User: The target is a SAP domain-containing protein from Pontibacter, possibly just one domain of it, and the binder is an 82-residue minibinder.

Target sequence: MDKLELINGLTEVIESKHSKLSSLDLKKLKEIRKELSITKTKEEMASVVLKRMHYLQFFKEILNQLVEFFREPPS

Starting binder: MTELERRMNRVKGVFPDIFNEVERLLLQGMSDKELVKVAFKGLKKFIEEKGDEEDKKLSDETVNWFAMVLEFVVQVSVEKRN

The two are predicted to dock like this:
């Protein structure tokens, strides 16, 4: 999986009439796409995706599980 | 352990069956396109069993993008072990 494939798939979600996204979720997906576009390595790409997924409301149950895993201890 | 590694291990803990199956098939040489299909089927099953009503309304395009993300995380996890 390369950066272009992730961005193209995300663009399909953003532009799809079937996705029924809130305006807030749509804005957050566009932010994720912008951050992905400037990454240089697969590690940077993974960091963007894994850090930002907790902002999405439309995938609630999976997001709740991911938010728990992305929550940092204070150190 | 790096912060990225910690986050990847946490994804494995949430989706252990999907993660392990995609990883196994990746190591056997399955293509990214086919691995995304495996992850997609796994996520659809996960949504049916554990998802709430909002999750079940997700479009196939949205679920497919999450499948691409999951497959990508597996790739990074395998690459970091090598």
């Amino acid at each position: 999986m390369d950066k272009l494939e992730l961005i193209n798939g995300l663009t399909e979600v953003i532009e799809s009439k079937h996705s029924k996204l809130s305006s807030l979720d749509l804005k957050k997906l566009k932010e994720i796409r912008k951050e992905l576009s400037i990454t240089k390595t697969k590690e940077e790409m993974a960091s963007v995706v894994l850090k930002r997924m907790h902002y999405l409301q439309f995938f609630k149950e999976i997001l709740n599980q991911l938010v728990e895993f992305f929550r940092e201890p204070p150190s | 352990m790096t912060e990225l590694e910690r986050r990847m291990n946490r994804v494995k803990g949430v989706f252990p069956d999907i993660f392990n199956e995609v990883e196994r098939l990746l190591l056997q040489g399955m293509s990214d396109k086919e691995l995304v299909k495996v992850a997609f089927k796994g996520l659809k099953k996960f949504i049916e069993e554990k998802g709430d009503e909002e999750d079940k309304k997700l479009s196939d395009e949205t679920v497919n993008w999450f499948a691409m993300v999951l497959e990508f995380v597996v790739q990074v996890s395998v690459e970091k072990r090598n």

What is the site like?

Reply: It is mostly helical. Hydrophobic target residues such as L6, L10, V13, M45, V49 and L50 lie among charged ones such as E5, E12, K42 and E43, while M1 and H18 sit in loops. The starting binder has no reliably predicted position on the target. All structures and outcomes here come from computed predictions, not measurements. Each trial is compared with the parent, the best design so far.

User: Would you expect D to T at position 52 to help this binder engage the target?

Reply: Yes, it is predicted to help, and the mutation is carried forward. The binder now takes a defined position, with its loop residue T52 just grazing target E61 and Q65. Removing a negative charge near a glutamate may contribute, though such light contact explains little.

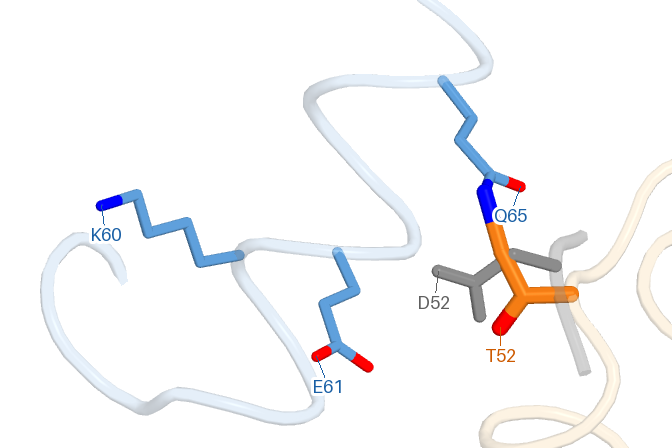
D to T at position 52 with target K60, E61 and Q65, showing the old side chain in gray, the new one in orange and target residues in blue. Each close-up shows one of several predicted models, with close polar atoms joined by dashes; a bond that most other predictions lack is treated as absent in the text.

User: Does G to S at position 51 give better affinity than the parent has?

Reply: No, predicted affinity is poorer. Binder G51 sits in a loop without lasting target contact, and the serine variant cannot be placed reliably. The loop may need a backbone shape that glycine adopts more easily.

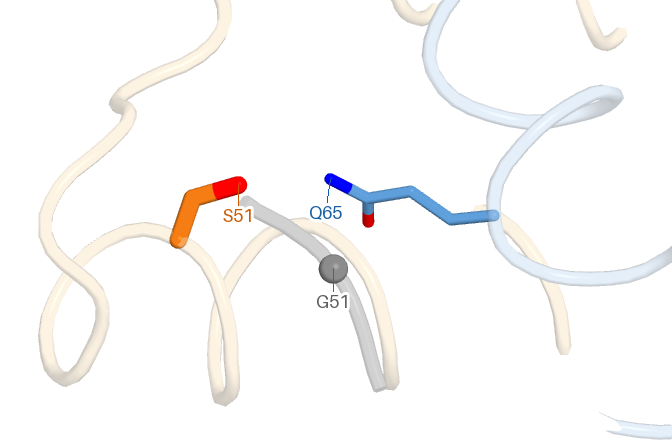
G to S at position 51, with the variant laid onto the parent's pose and target Q65 shown.

User: Would W to F at position 65 help or hurt the interaction?

Reply: Neither, really, in the prediction, so the parent stays. In binder helix 5, W65 hydrogen bonds to the backbone of target L6 and rests against G9, L10, V13 and M53. Phenylalanine keeps G9, L10 and V13, suggesting that an aromatic ring matters more than that hydrogen bond.

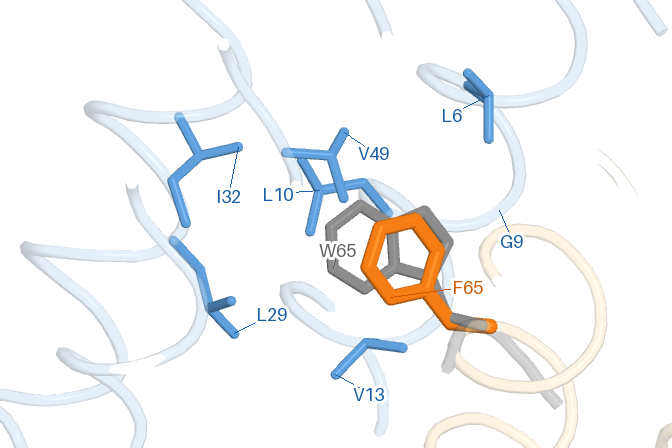
W to F at position 65, with target L6, G9, L10 and V13.

User: What would you expect from E to M at position 54?

Reply: Expect much weaker binding. Binder E54, in helix 4, only brushes target E61, yet with methionine the complex becomes uncertain. The contacts do not explain so large a loss.

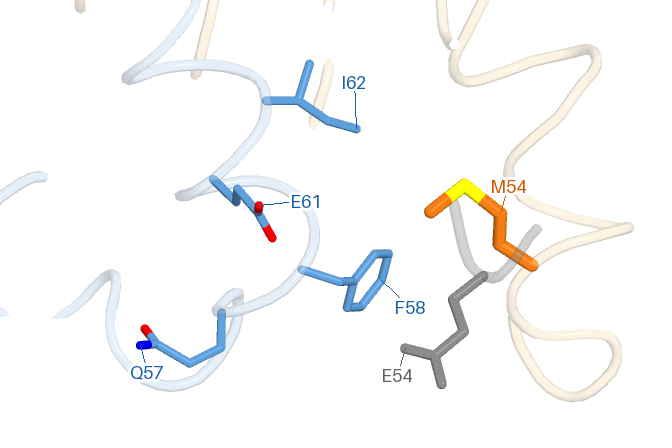
E to M at position 54, with target Q57, F58, E61 and I62.

User: True or false: T to I at position 62 changes binding very little.

Reply: False; predicted binding deteriorates sharply. T62, in binder helix 5, lies against target F58, and the variant has no dependable placement. Isoleucine keeps the branching but adds bulk and loses the hydroxyl, either of which might be responsible.

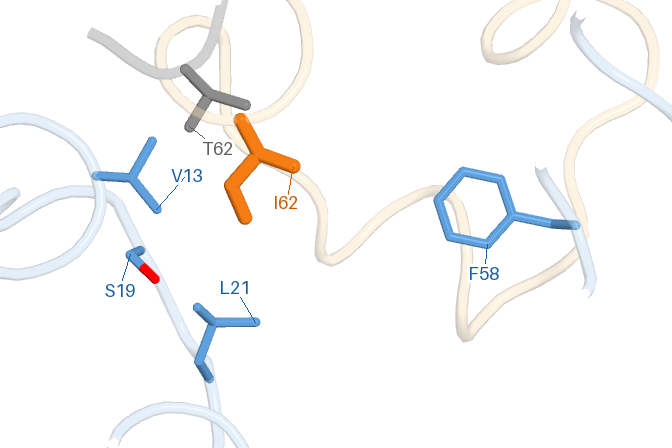
T to I at position 62, with target V13, S19, L21 and F58.

User: Would you expect D to V at position 32 to help engagement?

Reply: No, it is predicted to hinder engagement greatly. D32, in binder helix 3, touches target M1 and hydrogen bonds to its backbone, while sitting near the like charge of target E5. Valine leaves the binding arrangement unresolved. Losing the hydrogen bond plausibly costs more than removing the repulsion gains.

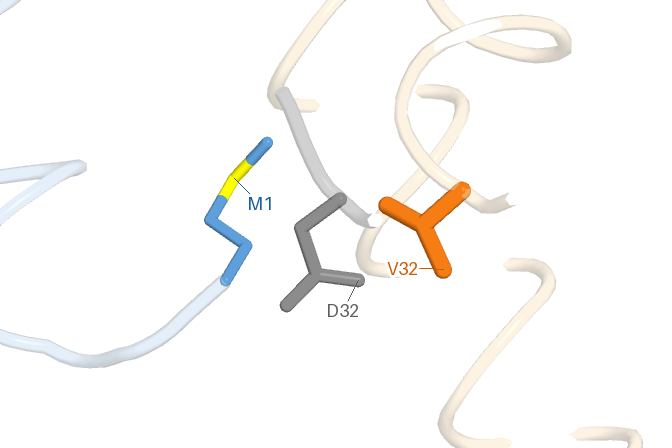
D to V at position 32, with target M1.

User: Does V to Y at position 14 give better affinity than the parent has?

Reply: No, predicted affinity is about equal, and valine stays. V14, in binder helix 1, rests on target L66, whereas tyrosine only skims L63 and L66. Elsewhere, binder E61 gains contact with target V13, which may compensate.

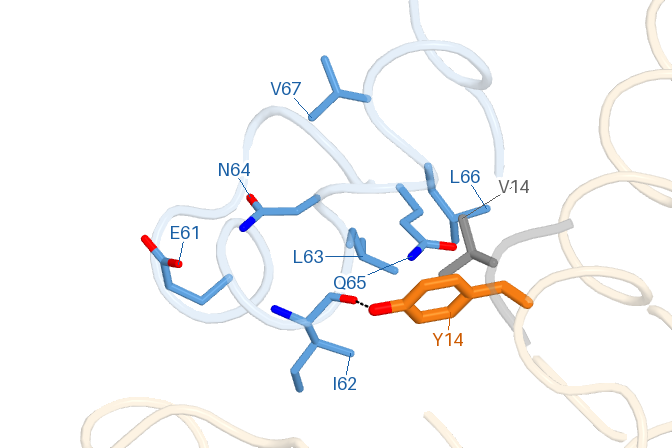
V to Y at position 14, with target residues E61 through V67.

User: Would M to I at position 68 help or hurt?

Reply: Hurt, according to the prediction. M68, in binder helix 5, lies across target M1, E5, L6 and G9, and with isoleucine no clear complex emerges. A long, flexible side chain probably follows this surface better than one that branches near the backbone.

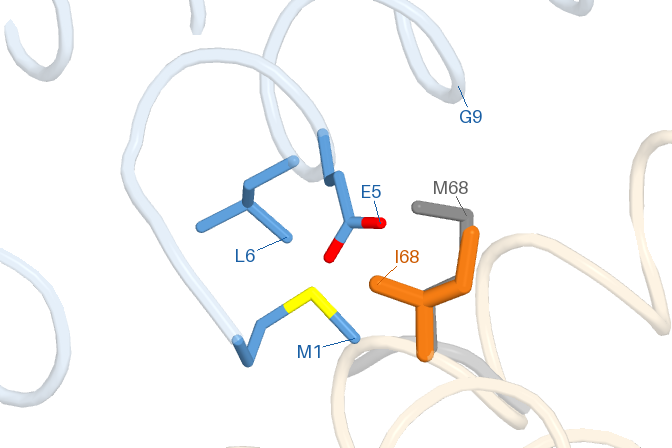
M to I at position 68, with target M1, E5, L6 and G9.

User: What would you expect from combining S to D at position 59, F to M at position 66 and M to Q at position 68?

Reply: Expect weaker binding, likely. In the parent, loop residue S59 touches target H18, F66 in helix 5 meets target M53, F58 and F59, and M68 covers the start of the target chain. The variant cannot be positioned with confidence. Polar glutamine may replace methionine poorly, but this trial cannot separate the three mutations.

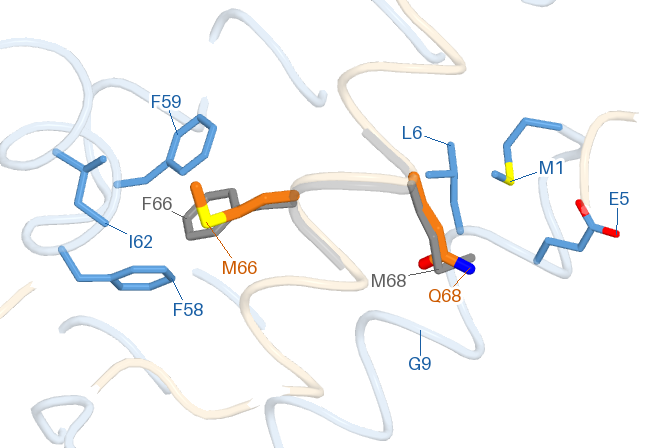
M to Q at position 68 and F to M at position 66, with target M1, E5, L6, G9, F58, F59 and I62.

User: True or false: R to E at position 7 changes binding very little.

Reply: True, as modelled, so arginine stays. R7, in binder helix 1, leans on target L50 and K51, while glutamate keeps only L50. Since the charge reversal is tolerated, a positive charge seems unnecessary here in this parent.

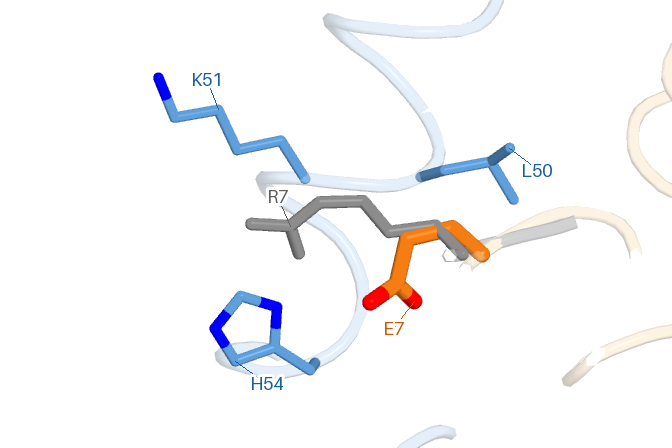
R to E at position 7, with target L50, K51 and H54.

User: Would you expect F to L at position 72 to help engagement?

Reply: Yes, it is predicted to help greatly, and this variant becomes the parent. F72, in binder helix 5, contacts target L6, K42, M45 and A46. Leucine keeps the last three and trades L6 for M1. Binder L4 now reaches target S47, binder S59 hydrogen bonds to target S19, and binder E61 meets target E12. Meanwhile, binder V76 leaves target A46, and binder E79 loses its salt bridge to target K42. The smaller hydrophobic side chain may let the whole helix seat better.

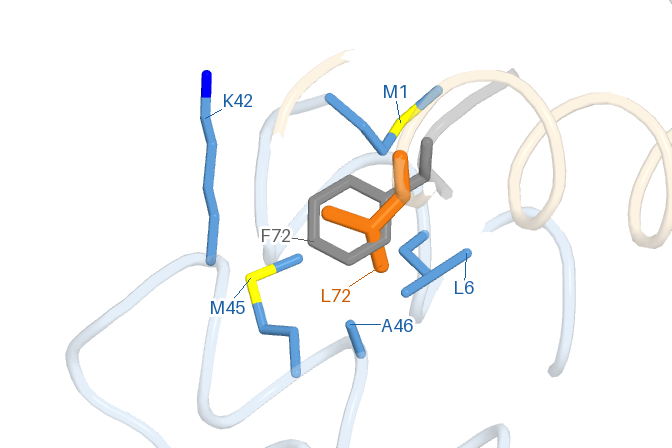
F to L at position 72, with target M1, L6, K42, M45 and A46.

User: Do R to Q at position 7, F to H at position 46 and E to D at position 61 together give better affinity?

Reply: No, predicted affinity is far poorer, and the binder shifts on the target. Binder R7 touches target L50 and K51 and hydrogen bonds to the L50 backbone, while binder F46, in helix 3, grazes target I62 and Q65. Neither replacement holds a contact. In helix 5, the shorter binder D61 keeps target V13 but loses E12. Binder R10 also leaves target F69 and binder S59 leaves target H18, although binder E79 regains its salt bridge to target K42. The lost contacts may add up, but no single mutation can be blamed.

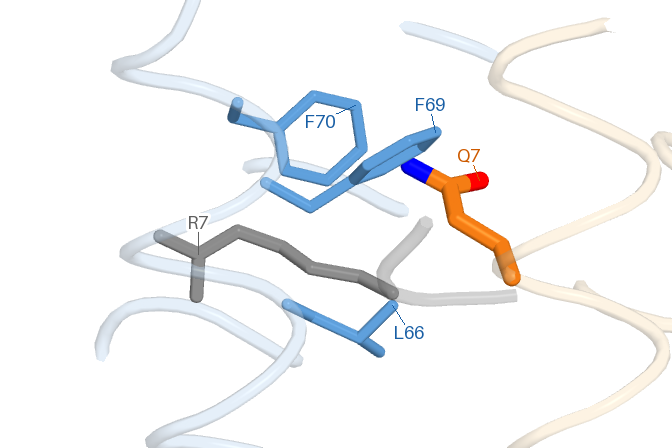
R to Q at position 7, with the parent laid onto the variant's pose and target L66, F69 and F70 shown.

User: Would D to A at position 55 help or hurt?

Reply: Neither, really; computed binding is similar and the parent stays. D55, in binder helix 4, contacts target E61 and I62 and hydrogen bonds to the I62 backbone. Alanine only just reaches I62, but binder F15 and F46 both gain contact with target L66, perhaps offsetting the loss.

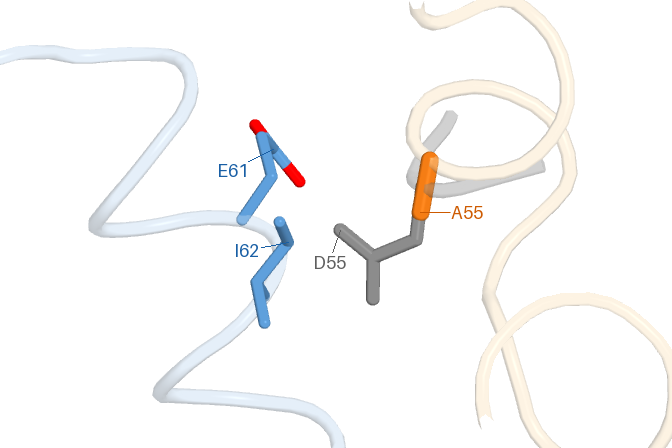
D to A at position 55, with target E61 and I62.

User: What would you expect from W to T at position 65?

Reply: Expect much weaker binding. In this parent, W65 spans target L6, G9, L10, I32 and V49 and hydrogen bonds to the L6 backbone. Threonine bonds to the G9 backbone but nestles against only L10. Binder E61 also loses target V13, while binder E79 forms a salt bridge with target K42. Given the earlier tolerance of phenylalanine, the likely problem is losing a large ring from this hydrophobic patch.

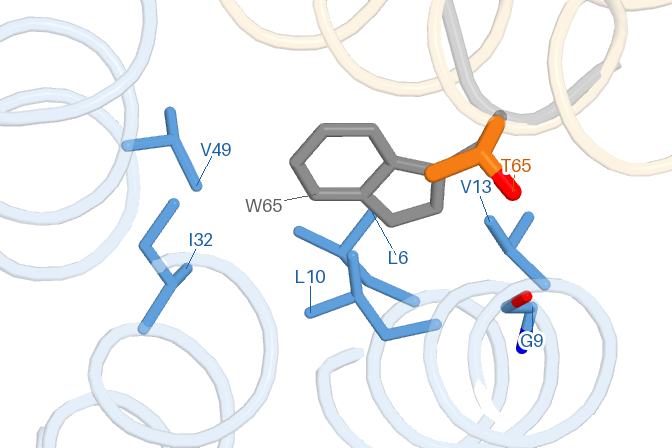
W to T at position 65, with target L6, G9, L10, V13, I32 and V49.

User: True or false: T to F at position 62 changes binding very little.

Reply: False; modelled binding deteriorates greatly. Binder T62 still rests against target F58, and phenylalanine leaves no trustworthy complex. As with isoleucine, a larger and wholly nonpolar side chain seems unsuited to this spot.

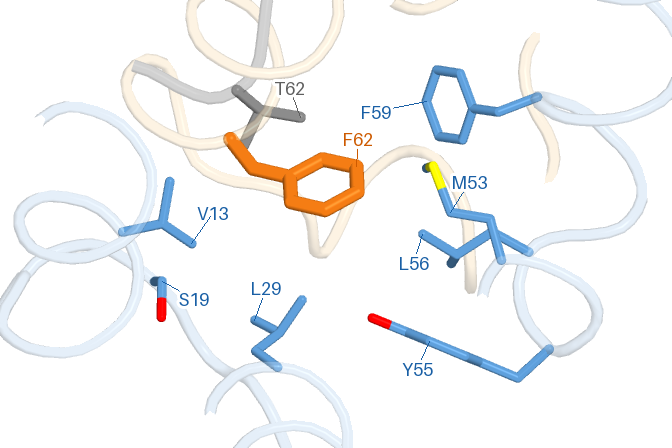
T to F at position 62, with target V13, S19, L29, M53, Y55, L56 and F59.

User: Would you expect V to L at position 14, D to A at position 55 and F to M at position 66 together to help engagement?

Reply: Yes, they are predicted to help, and all three are carried forward. Beforehand, binder V14 contacts target L63, L66 and F69, binder D55 holds target E61 and I62, and binder F66 meets target M53, F58, F59 and I62. None of the replacements keeps a consistent target contact, while binder W65 gains target L29. Releasing that later stretch of the target might let the tryptophan settle better, but the contacts explain the gain poorly. Alanine 55 alone makes little difference, and neither other mutation is isolated, so the credit belongs to the combination.

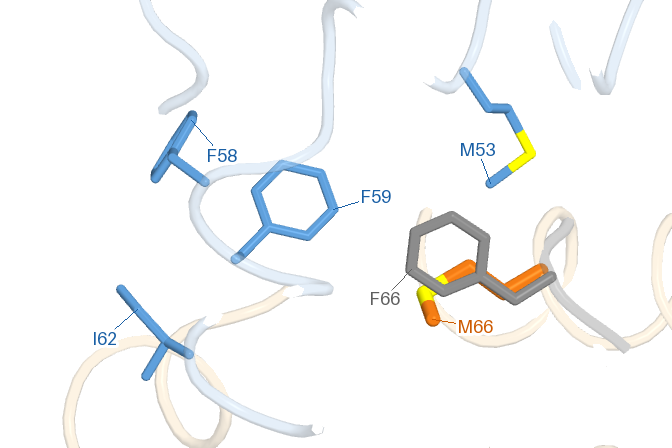
F to M at position 66, with target M53, F58, F59 and I62.

User: Do L to K at position 14, S to D at position 59 and W to F at position 65 together give better affinity?

Reply: No, predicted affinity is poorer, and the binder changes position. Binder K14 reaches target L63, where leucine has no lasting contact. Binder D59 keeps target H18 and adds a hydrogen bond to S16, and binder F15 gains target L66. However, binder F65 loses target L29, I32, V49 and the bond to the L6 backbone, while picking up V13. That reduced reach might matter in this parent, but phenylalanine alone is tolerated in an earlier one, so the cause remains open.

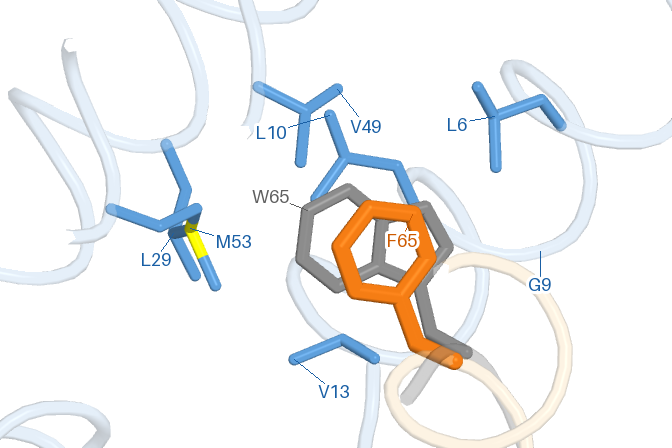
W to F at position 65, with target L6, G9, L10, V13, L29, V49 and M53.

User: Which design is best overall?

Reply: It is the variant carrying D to T at position 52, F to L at position 72, V to L at position 14, D to A at position 55 and F to M at position 66. Its predicted binding is far better than the start's, and its interface is modelled with confidence.

Final binder: MTELERRMNRVKGLFPDIFNEVERLLLQGMSDKELVKVAFKGLKKFIEEKGTEEAKKLSDETVNWMAMVLELVVQVSVEKRN

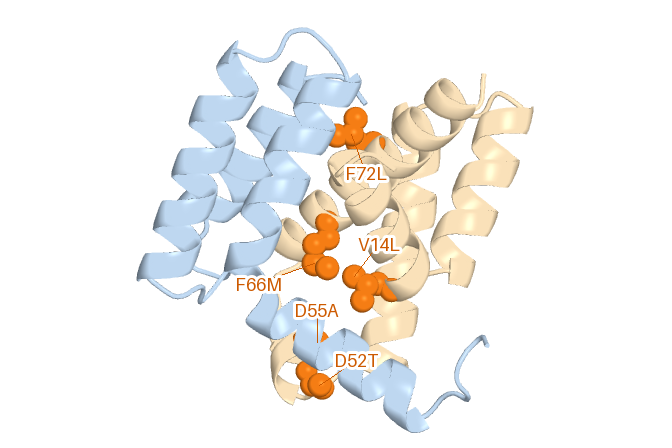
The whole final complex, with the target in pale blue, the binder in pale orange and side chains that differ from the start as orange spheres.

User: What does this target want from a binder?

Reply: The predictions favor a helix, here binder helix 5, that lays a hydrophobic face across the site. Position 65 suits a large aromatic side chain against target L6, G9 and L10, with tryptophan also reaching L29, I32 and V49. Position 68 suits flexible methionine along the start of the target chain, and position 72 suits leucine over phenylalanine beside target M45 and A46. Binder V69 and V73 extend this face onto target V49 and L50, though no trial varies them.

Around that face, the predictions favor aspartate at binder position 32, hydrogen bonded to the backbone of target M1. Binder E71 and Q75 bond to the same residue's backbone, and binder K80 pairs with target E43, but their importance is untested. Binder positions 7, 14 and 55 each tolerate the single substitution tried.

The predictions disfavor a small residue such as threonine at binder position 65, larger hydrophobic residues in place of T62, isoleucine at 68 and valine at 32. They also favor keeping binder G51, T52 and E54, which matter despite having little or no contact with the target.